# Substitutions across a nanobody interface with an SRPBCC domain

The starting design was a 120-residue nanobody (VHH) set against a helix and a neighbouring strand of an SRPBCC domain-containing protein from Bacteroidota.

Target sequence: MLFEFLSTPSGLSEWFCDDVNIRNGIYTFIWDGQLQQARLLKTIDDHLVRFQWVDKTDGSYFEFRIQRDDLTNDISLIVTDFADTASERESSKLLWQSQVEKLMHIIGSIF

Starting nanobody: QVQLQESGGGLVQPGGSLRLSCAASGSGVRINAAGWYRQDPGKGRELVALITSGGSTEYAGSVKGRFTISRDNAKNTVYLEMSSLKPEDTAVYYCNALVSSPSFPLLLFWGQGTQVTVSS

Modelled complex:
Amino acid sequence: MLFEFLSTPSGLSEWFCDDVNIRNGIYTFIWDGQLQQARLLKTIDDHLVRFQWVDKTDGSYFEFRIQRDDLTNDISLIVTDFADTASERESSKLLWQSQVEKLMHIIGSIF
Amino acid sequence: QVQLQESGGGLVQPGGSLRLSCAASGSGVRINAAGWYRQDPGKGRELVALITSGGSTEYAGSVKGRFTISRDNAKNTVYLEMSSLKPEDTAVYYCNALVSSPSFPLLLFWGQGTQVTVSS
Repeated sequence: MLFEFLSTPSGLSEWFCDDVNIRNGIYTFIWDGQLQQARLLKTIDDHLVRFQWVDKTDGSYFEFRIQRDDLTNDISLIVTDFADTASERESSKLLWQSQVEKLMHIIGSIF
Repeated sequence: QVQLQESGGGLVQPGGSLRLSCAASGSGVRINAAGWYRQDPGKGRELVALITSGGSTEYAGSVKGRFTISRDNAKNTVYLEMSSLKPEDTAVYYCNALVSSPSFPLLLFWGQGTQVTVSS
């Protein structure tokens, strides 16, 4: 299931991060031994998961959304990250592109 | 609104060639990365070829040397050029594309699939 790859430690560690642990609603992501923590803001099974980096206090968040076309049954993944400035948004986008490209290697077997 | 349009499938003899196309449409969007996947009945979709945002390409071992993935940024289109086709290449081929406008969101879309049949 695509949703498990967006929401669970085992799924997220296949593409998004090197490792991740969940404790008390906090996801601790690990990249190259560096930790970054996010709180889970919202989840809708098979549809949406939304996170906020714990070091952000400005209401920013990032989100994975699965959209299904009712007529064709086509599936899309929508990745959104809100950053403070246009420069930060561009830098964040490049990092997200790299991560989603890792997902593309495994996404065929998920369907 | 973003859409992917796949084309180029069909029936071809062994040893023949086809070119599959996957075009993204929508105001201000572009294909950042894309892959072609194929599906045998009763199995998951196999990655056939991938082109990254940086232009690097990668291929399944079974098609290396026979298939070429490419991207035309002016036409916002990804191609899979298939040559020396074999009966075992018969499958439904799906385009998967990572697209975006200048910023967010990033959208990862599957196409509808196009049938390739290699038979005498």

Residues are numbered sequentially along each chain, not by an antibody scheme. All structures and binding changes here were computed, with nothing measured in the lab.

The binder's CDR3 ran along the target strand, with Leu106 and Leu108 making backbone hydrogen bonds to target Val79 and Leu77. CDR1, CDR2 and the framework covered the helix from target Gln97 to Gly108. Each round altered the best design so far, called the baseline. Below, the target's residues are labelled as such, and all others are the binder's.

## CDR3 and its neighbouring loops

Round 1, A33Y+N96L+F104V, was predicted to be strongly deleterious. Ala33 in CDR1 had rested on target Glu101 and Met104. In CDR3, Asn96 had grazed the helix, and Phe104 had lain against target Thr80, Asp81, Ser92, Lys93 and Trp96. The variant had no reliable pose. Tyrosine may have crowded the helix, or valine may have been too short to replace the ring.

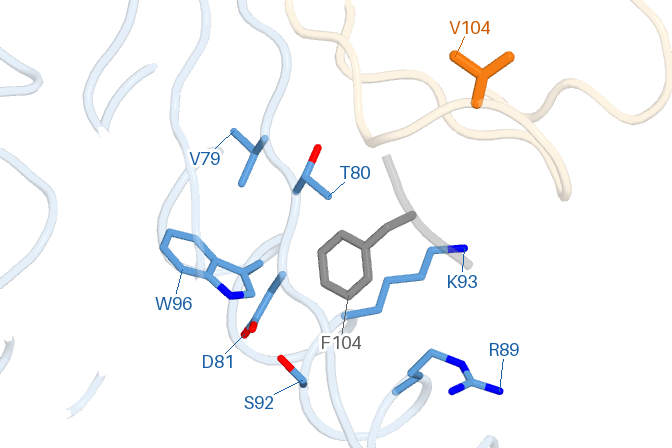
F104V, laid onto the earlier pose near target Thr80, Lys93 and Trp96, with the old side chain gray, the new one orange and target residues blue. These views use one predicted model apiece and draw its polar contacts as dashes; some don't hold up in repeat predictions, and the text doesn't count them.

Round 2 put N96D+S100N+S103K+P105L into CDR3, and the predicted effect was severely deleterious. Ser100 had hydrogen-bonded to target Lys93 and Pro105 had rested on target Ile78, while Asn96 and Ser103 made only glancing contact. No dependable complex emerged. A lysine near target Arg89 and Lys93 could have been repelled, though any of the four changes might have been responsible.

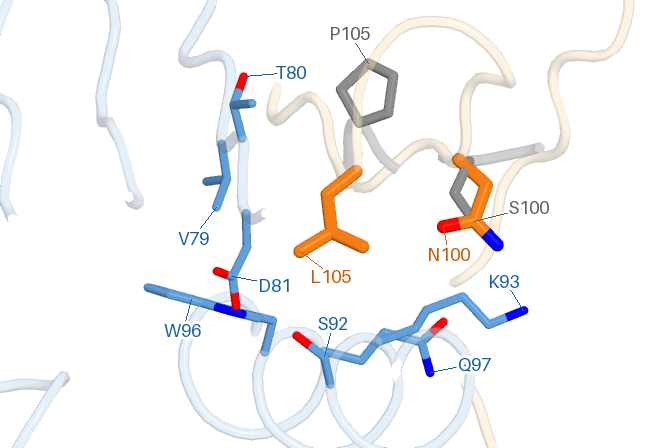
P105L and S100N near target Val79, Thr80, Lys93 and Trp96.

In round 3, N32W+T52D+E58Q+L108I was computed to be highly deleterious. Asn32 in CDR1 had touched target Gln97. In CDR2, Thr52 had brushed target Glu101, and Glu58 had hydrogen-bonded to target His105. CDR3's Leu108 had nestled against target Leu77, Met104 and Ile107. The variant could not be placed confidently, leaving a bulky tryptophan, an acid beside an acid and a reshaped side chain at 108 among the possible causes.

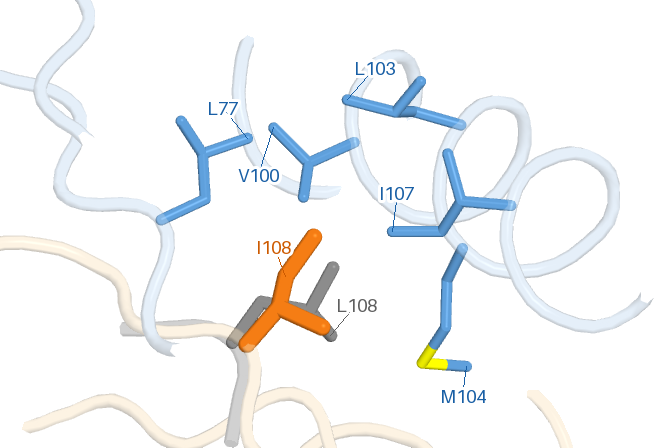
L108I among target Leu77, Val100, Leu103, Met104 and Ile107.

## CDR3 beside target Lys93

F104L alone, in round 4, was predicted to be deleterious. The leucine kept none of the ring's contacts steadily, and the backbone of Pro102 lost its hydrogen bond to target Lys93. In this version of CDR3, the broad aromatic side chain apparently helped hold the tip down.

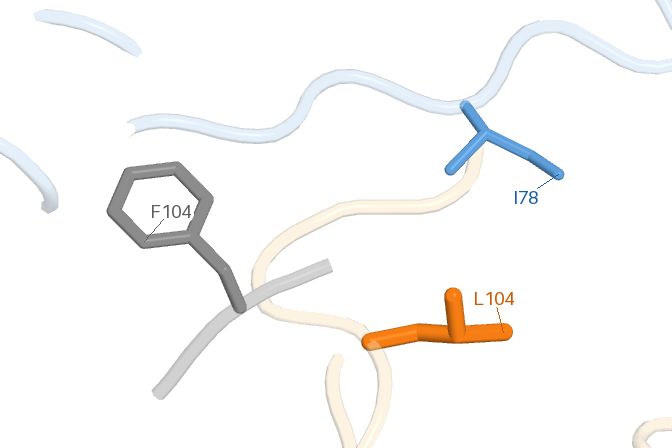
F104L near target Ile78, with the old binder laid onto the new pose.

Round 5 tested S100A in CDR3, also with a deleterious prediction. Without the hydroxyl that had bonded to target Lys93, alanine only skimmed the helix. Asn32 and framework Leu47 lost contacts too, suggesting that this small polar link helped seat the binder.

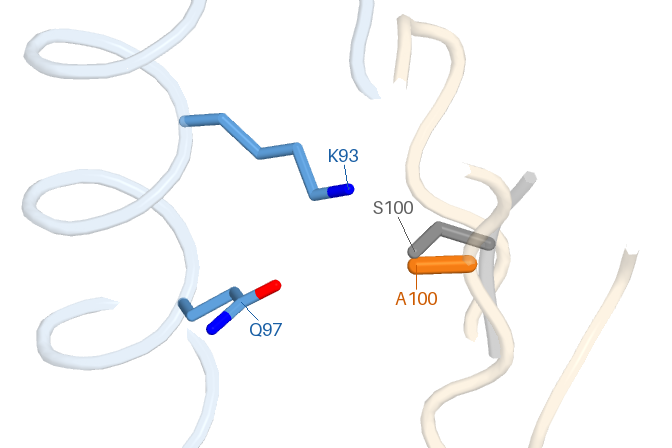
S100A beside target Lys93 and Gln97.

## The helix face and the strand edge

For round 6, S53T+E58R+P102I+L108V, the prediction was sharply deleterious. In CDR2, Ser53 and Glu58 had hydrogen-bonded to target Glu101 and His105. In CDR3, Pro102 had bonded to target Lys93 through its backbone, and Leu108 had bridged strand and helix. No trustworthy pose remained, perhaps because of the charge reversal at 58 or valine's shorter reach.

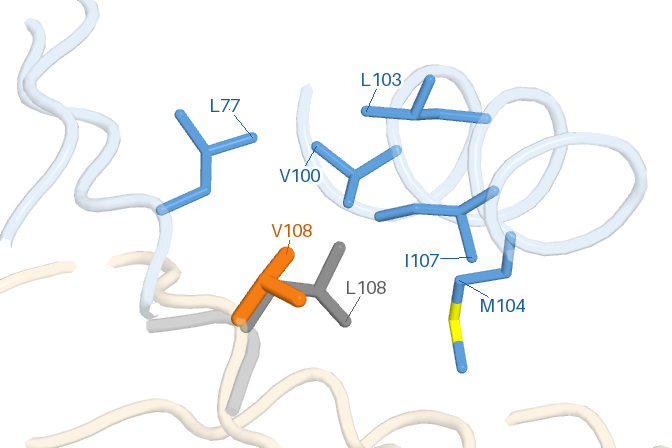
L108V, laid onto the earlier pose near target Leu77, Met104 and Ile107.

A strongly deleterious prediction followed for L50F+T52N+L98G+F104L in round 7. Leu50, near Thr52 in CDR2, had covered target Met104 and His105, while Leu98 in CDR3 had covered target Gln97 and Val100. The variant found no convincing placement. Glycine removed a hydrophobic side chain from the helix face, which plausibly compounded the loss of the Phe104 ring.

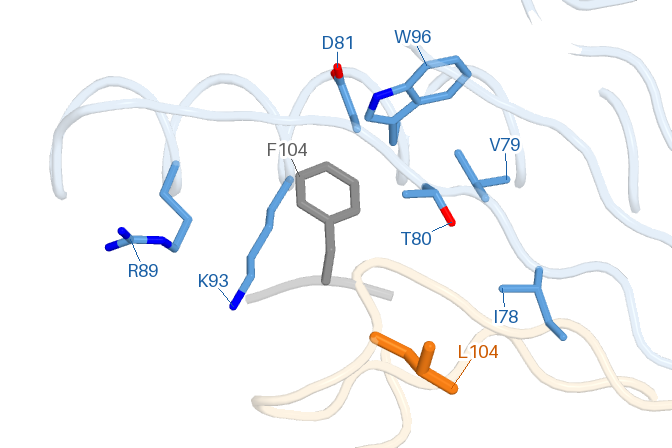
F104L near target Thr80, Asp81, Lys93 and Trp96.

Round 8 combined S100E+S103R+L108V+F109D in CDR3 and was modelled as heavily deleterious. Glu100 formed a salt bridge with target Lys93, but Ser101 and Pro102 lost their backbone bonds to that lysine, and Arg103 found no steady partner. Val108 kept the strand pairing without leucine's packing. Asp109 hydrogen-bonded to target Ser76, where phenylalanine had rested, but sat close to the like-charged target Asp74. The new polar contacts seemingly could not offset the lost packing and the repulsion.

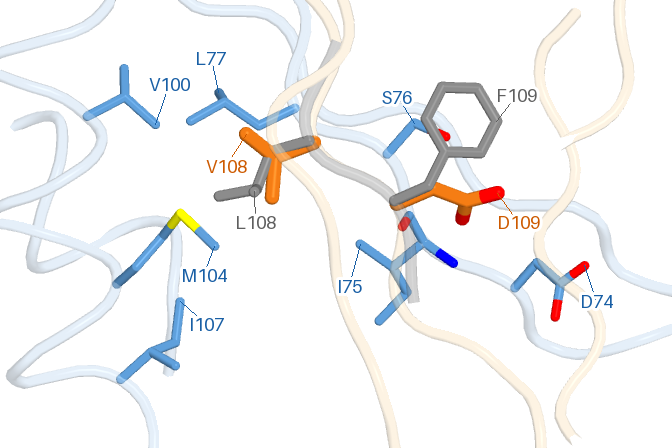
L108V and F109D near target Asp74, Ser76, Leu77 and Met104.

On its own, L98W in round 9 was predicted to be severely deleterious. Leucine had fitted against target Gln97 and Val100, whereas tryptophan gave no reliable pose. This CDR3 site probably lacked room for a double ring.

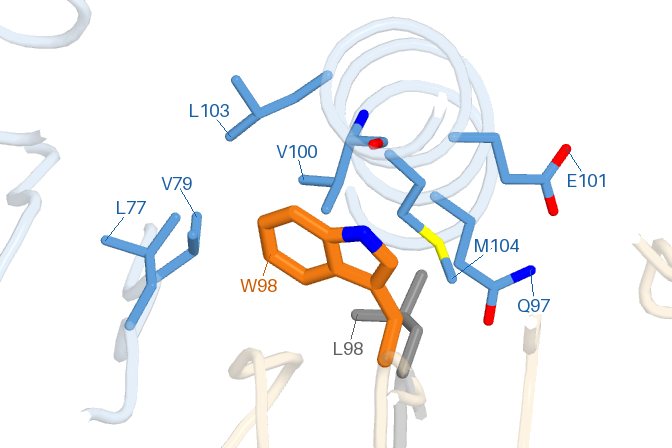
L98W, laid onto the earlier pose near target Gln97, Val100 and Met104.

Round 10, A34L+L98R+L106I, was likewise computed to be very deleterious. Ala34 in CDR1 had just reached target Met104. In CDR3, Leu106 had paired with the strand while leaning on target Lys93, Trp96 and Gln97. The complex was no longer confidently modelled. Putting a charge in place of Leu98, beside the nonpolar target Val100, was one likely cost.

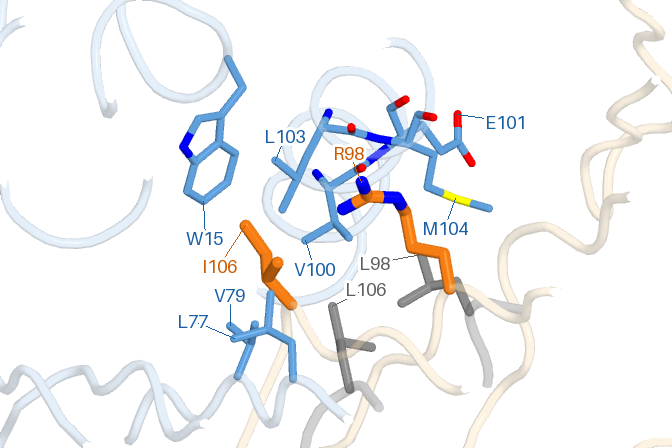
L106I and L98R, laid onto the earlier pose near target Val79, Val100 and Met104.

## CDR3 along the strand

Round 11 made the substitution P105D, which was predicted to be beneficial and entered the baseline. Proline had rested on target Ile78. Aspartate instead touched target Thr80, hydrogen-bonded to the backbone of target Asp81 and formed a salt bridge with target Arg89. Framework Arg45 gained another with target Asp74. These links, and perhaps a freer backbone, appeared to outweigh the loosening of Ser101, Pro102 and Phe104 from the target.

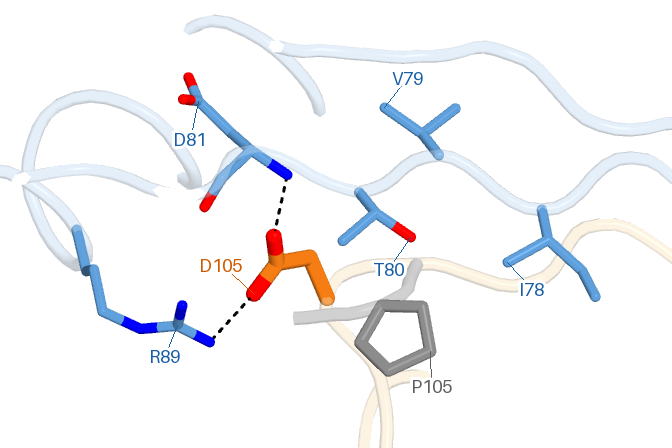
P105D near target Ile78, Thr80, Asp81 and Arg89.

L108T, in round 12, was predicted to be strongly deleterious. In the baseline, Leu108 had paired with target Leu77 and lain against target Val100, Met104 and Ile107. Threonine left no dependable pose. Like the isoleucine and valine tried earlier, it branches close to the backbone, so this hydrophobic patch may need leucine's particular shape.

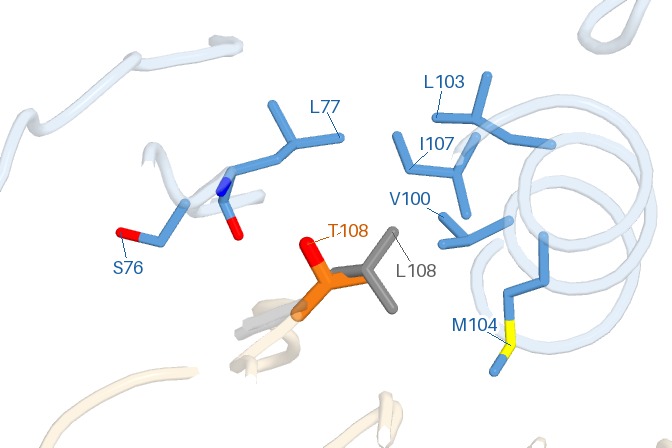
L108T, laid onto the earlier pose near target Leu77, Val100, Met104 and Ile107.

The prediction for E58D+F104L+F109I in round 13 was beneficial, and all three were carried forward. The shorter Asp58 in CDR2 kept the hydrogen bond to target His105, and Ile109 took over the contact with target Ser76. Leu104 reached target Arg89, whereas Phe104 had lacked a steady partner since round 11. Asp105 traded its bond to target Asp81 for one to target Thr80. F104L had been costly alone, but here the ring had little left to lose. No single substitution could be credited.

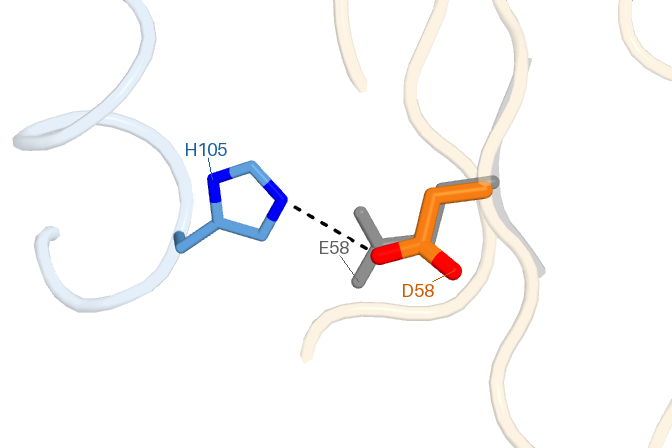
E58D beside target His105.

## CDR1 and the tip of CDR3

Round 14 introduced N32D+A33L+D105L+L107I, a set predicted to be beneficial that became the new baseline. In CDR1, Leu33 extended alanine's footprint to target Gln97 and Val100, while Asp32 still touched target Gln97 without asparagine's hydrogen bond. In CDR3, Ile107 settled on target Ile78, which leucine had been only grazing. Leu105 gave up aspartate's hydrogen bond and made little contact, but neighbouring Leu104 gained a backbone bond with target Asp81. Fuller helix coverage and longer backbone pairing could each explain the gain.

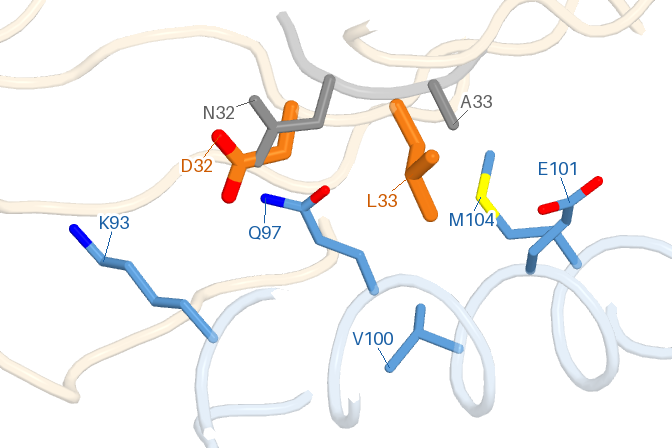
A33L and N32D near target Lys93, Gln97, Val100, Glu101 and Met104.

In round 15, A34H+L104R+I107T was computed to be severely deleterious. His34, like alanine, scarcely met target Met104, and Thr107 stayed on target Ile78. Leu104 had been bonded to target Asp81 and tucked against target Phe82, Ala83, Arg89, Ser92 and Lys93. Arginine left that site for target Gln67 and Ile78, possibly repelled by its two basic residues.

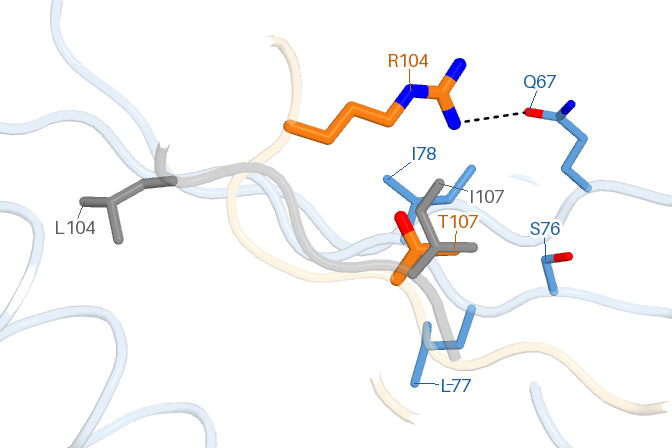
L104R and I107T near target Gln67, Ser76 and Ile78, with the old binder laid onto the new pose.

D32T+S53Q+L104H, in round 16, drew a deleterious prediction. Thr32 in CDR1 and Gln53 in CDR2 preserved their predecessors' contacts with target Gln97. His104 moved to target Ile78, and Leu105 turned toward target Arg89, Lys93 and Trp96. Ser101 lost its backbone bond to target Lys93. The rearranged tip was the likeliest cause, although it was not isolated.

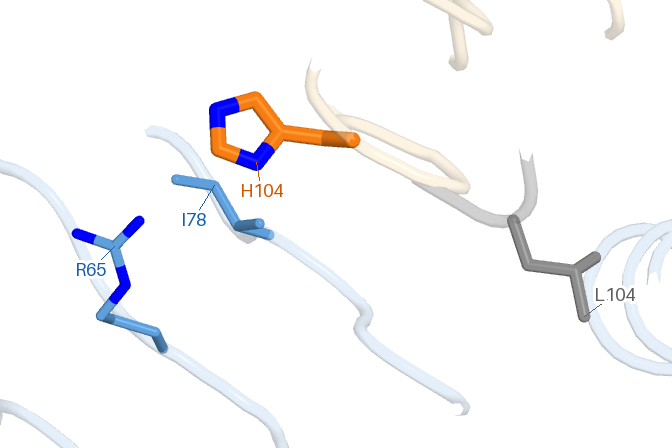
L104H near target Arg65 and Ile78, with the old binder laid onto the new pose.

Round 17 tried D32N+L105P+I107G, and the predicted result was strongly deleterious. Asn32 only brushed target Gln97, and Gly107 had no side chain to cover target Ile78. Pro105 gained packing on target Ile78 and Thr80, but Leu104 lost its backbone bond to target Asp81 and its contact with target Phe82. A rigid proline and a flexible glycine may both have disturbed the loop's path along the strand.

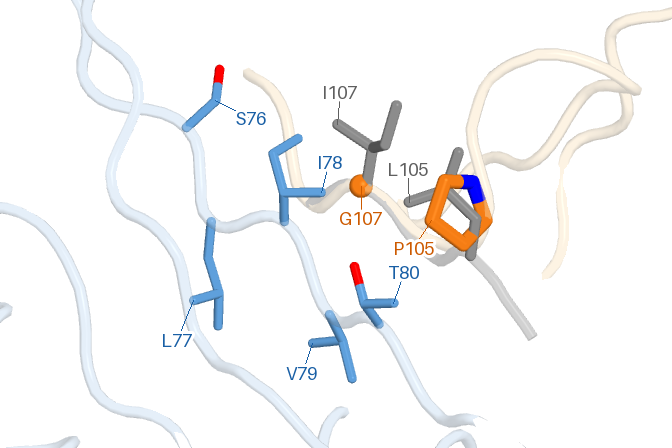
L105P and I107G along target Ser76, Leu77, Ile78, Val79 and Thr80.

## The whole interface

The best design came from round 14 and differed from the start by N32D+A33L+E58D+F104L+P105L+L107I+F109I. It had a confidently modelled interface and was predicted to bind far better than the starting nanobody.

Final nanobody: QVQLQESGGGLVQPGGSLRLSCAASGSGVRIDLAGWYRQDPGKGRELVALITSGGSTDYAGSVKGRFTISRDNAKNTVYLEMSSLKPEDTAVYYCNALVSSPSLLLILIWGQGTQVTVSS

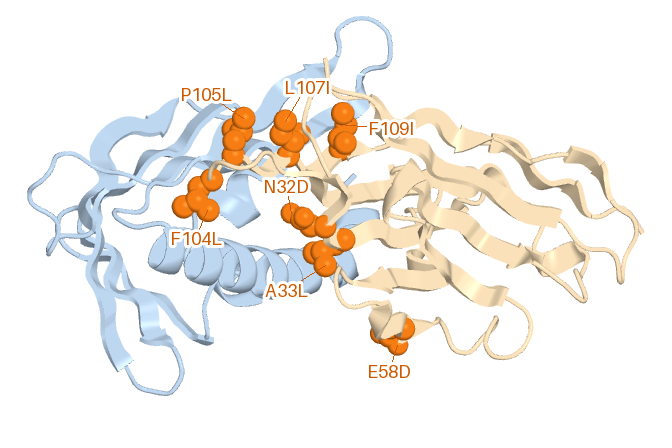
The final complex, with the target pale blue, the binder pale orange and side chains that differ from the start as orange spheres.

## What this target wants

The predictions favored a CDR3 that paired its backbone with the target, joining binder positions 104, 106 and 108 to target Asp81, Val79 and Leu77. Leucine occupied all three, with isoleucines at 107 and 109 resting on the strand. Leucine suited 104 only once the neighbouring Pro105 had been replaced, and 105 accepted aspartate or, alongside other changes, leucine.

On the helix, the predictions favored medium-sized aliphatic side chains, with Leu33, Leu50, Leu98 and Leu108 surrounding target Val100 and Met104. Framework Tyr37, Arg45, Leu47 and Trp110 held the helix end but were never varied. Small polar partners lined the rim, including Ser53 at target Gln97, Asp58 at target His105 and the Ser101 backbone at target Lys93.

The clearest things to avoid, each tested alone, were tryptophan at 98, threonine at 108 and, in the starting loop, alanine at 100. Combined substitutions argued more tentatively against arginine or histidine at 104, glycine at 107 and an acid at 109 beside target Asp74.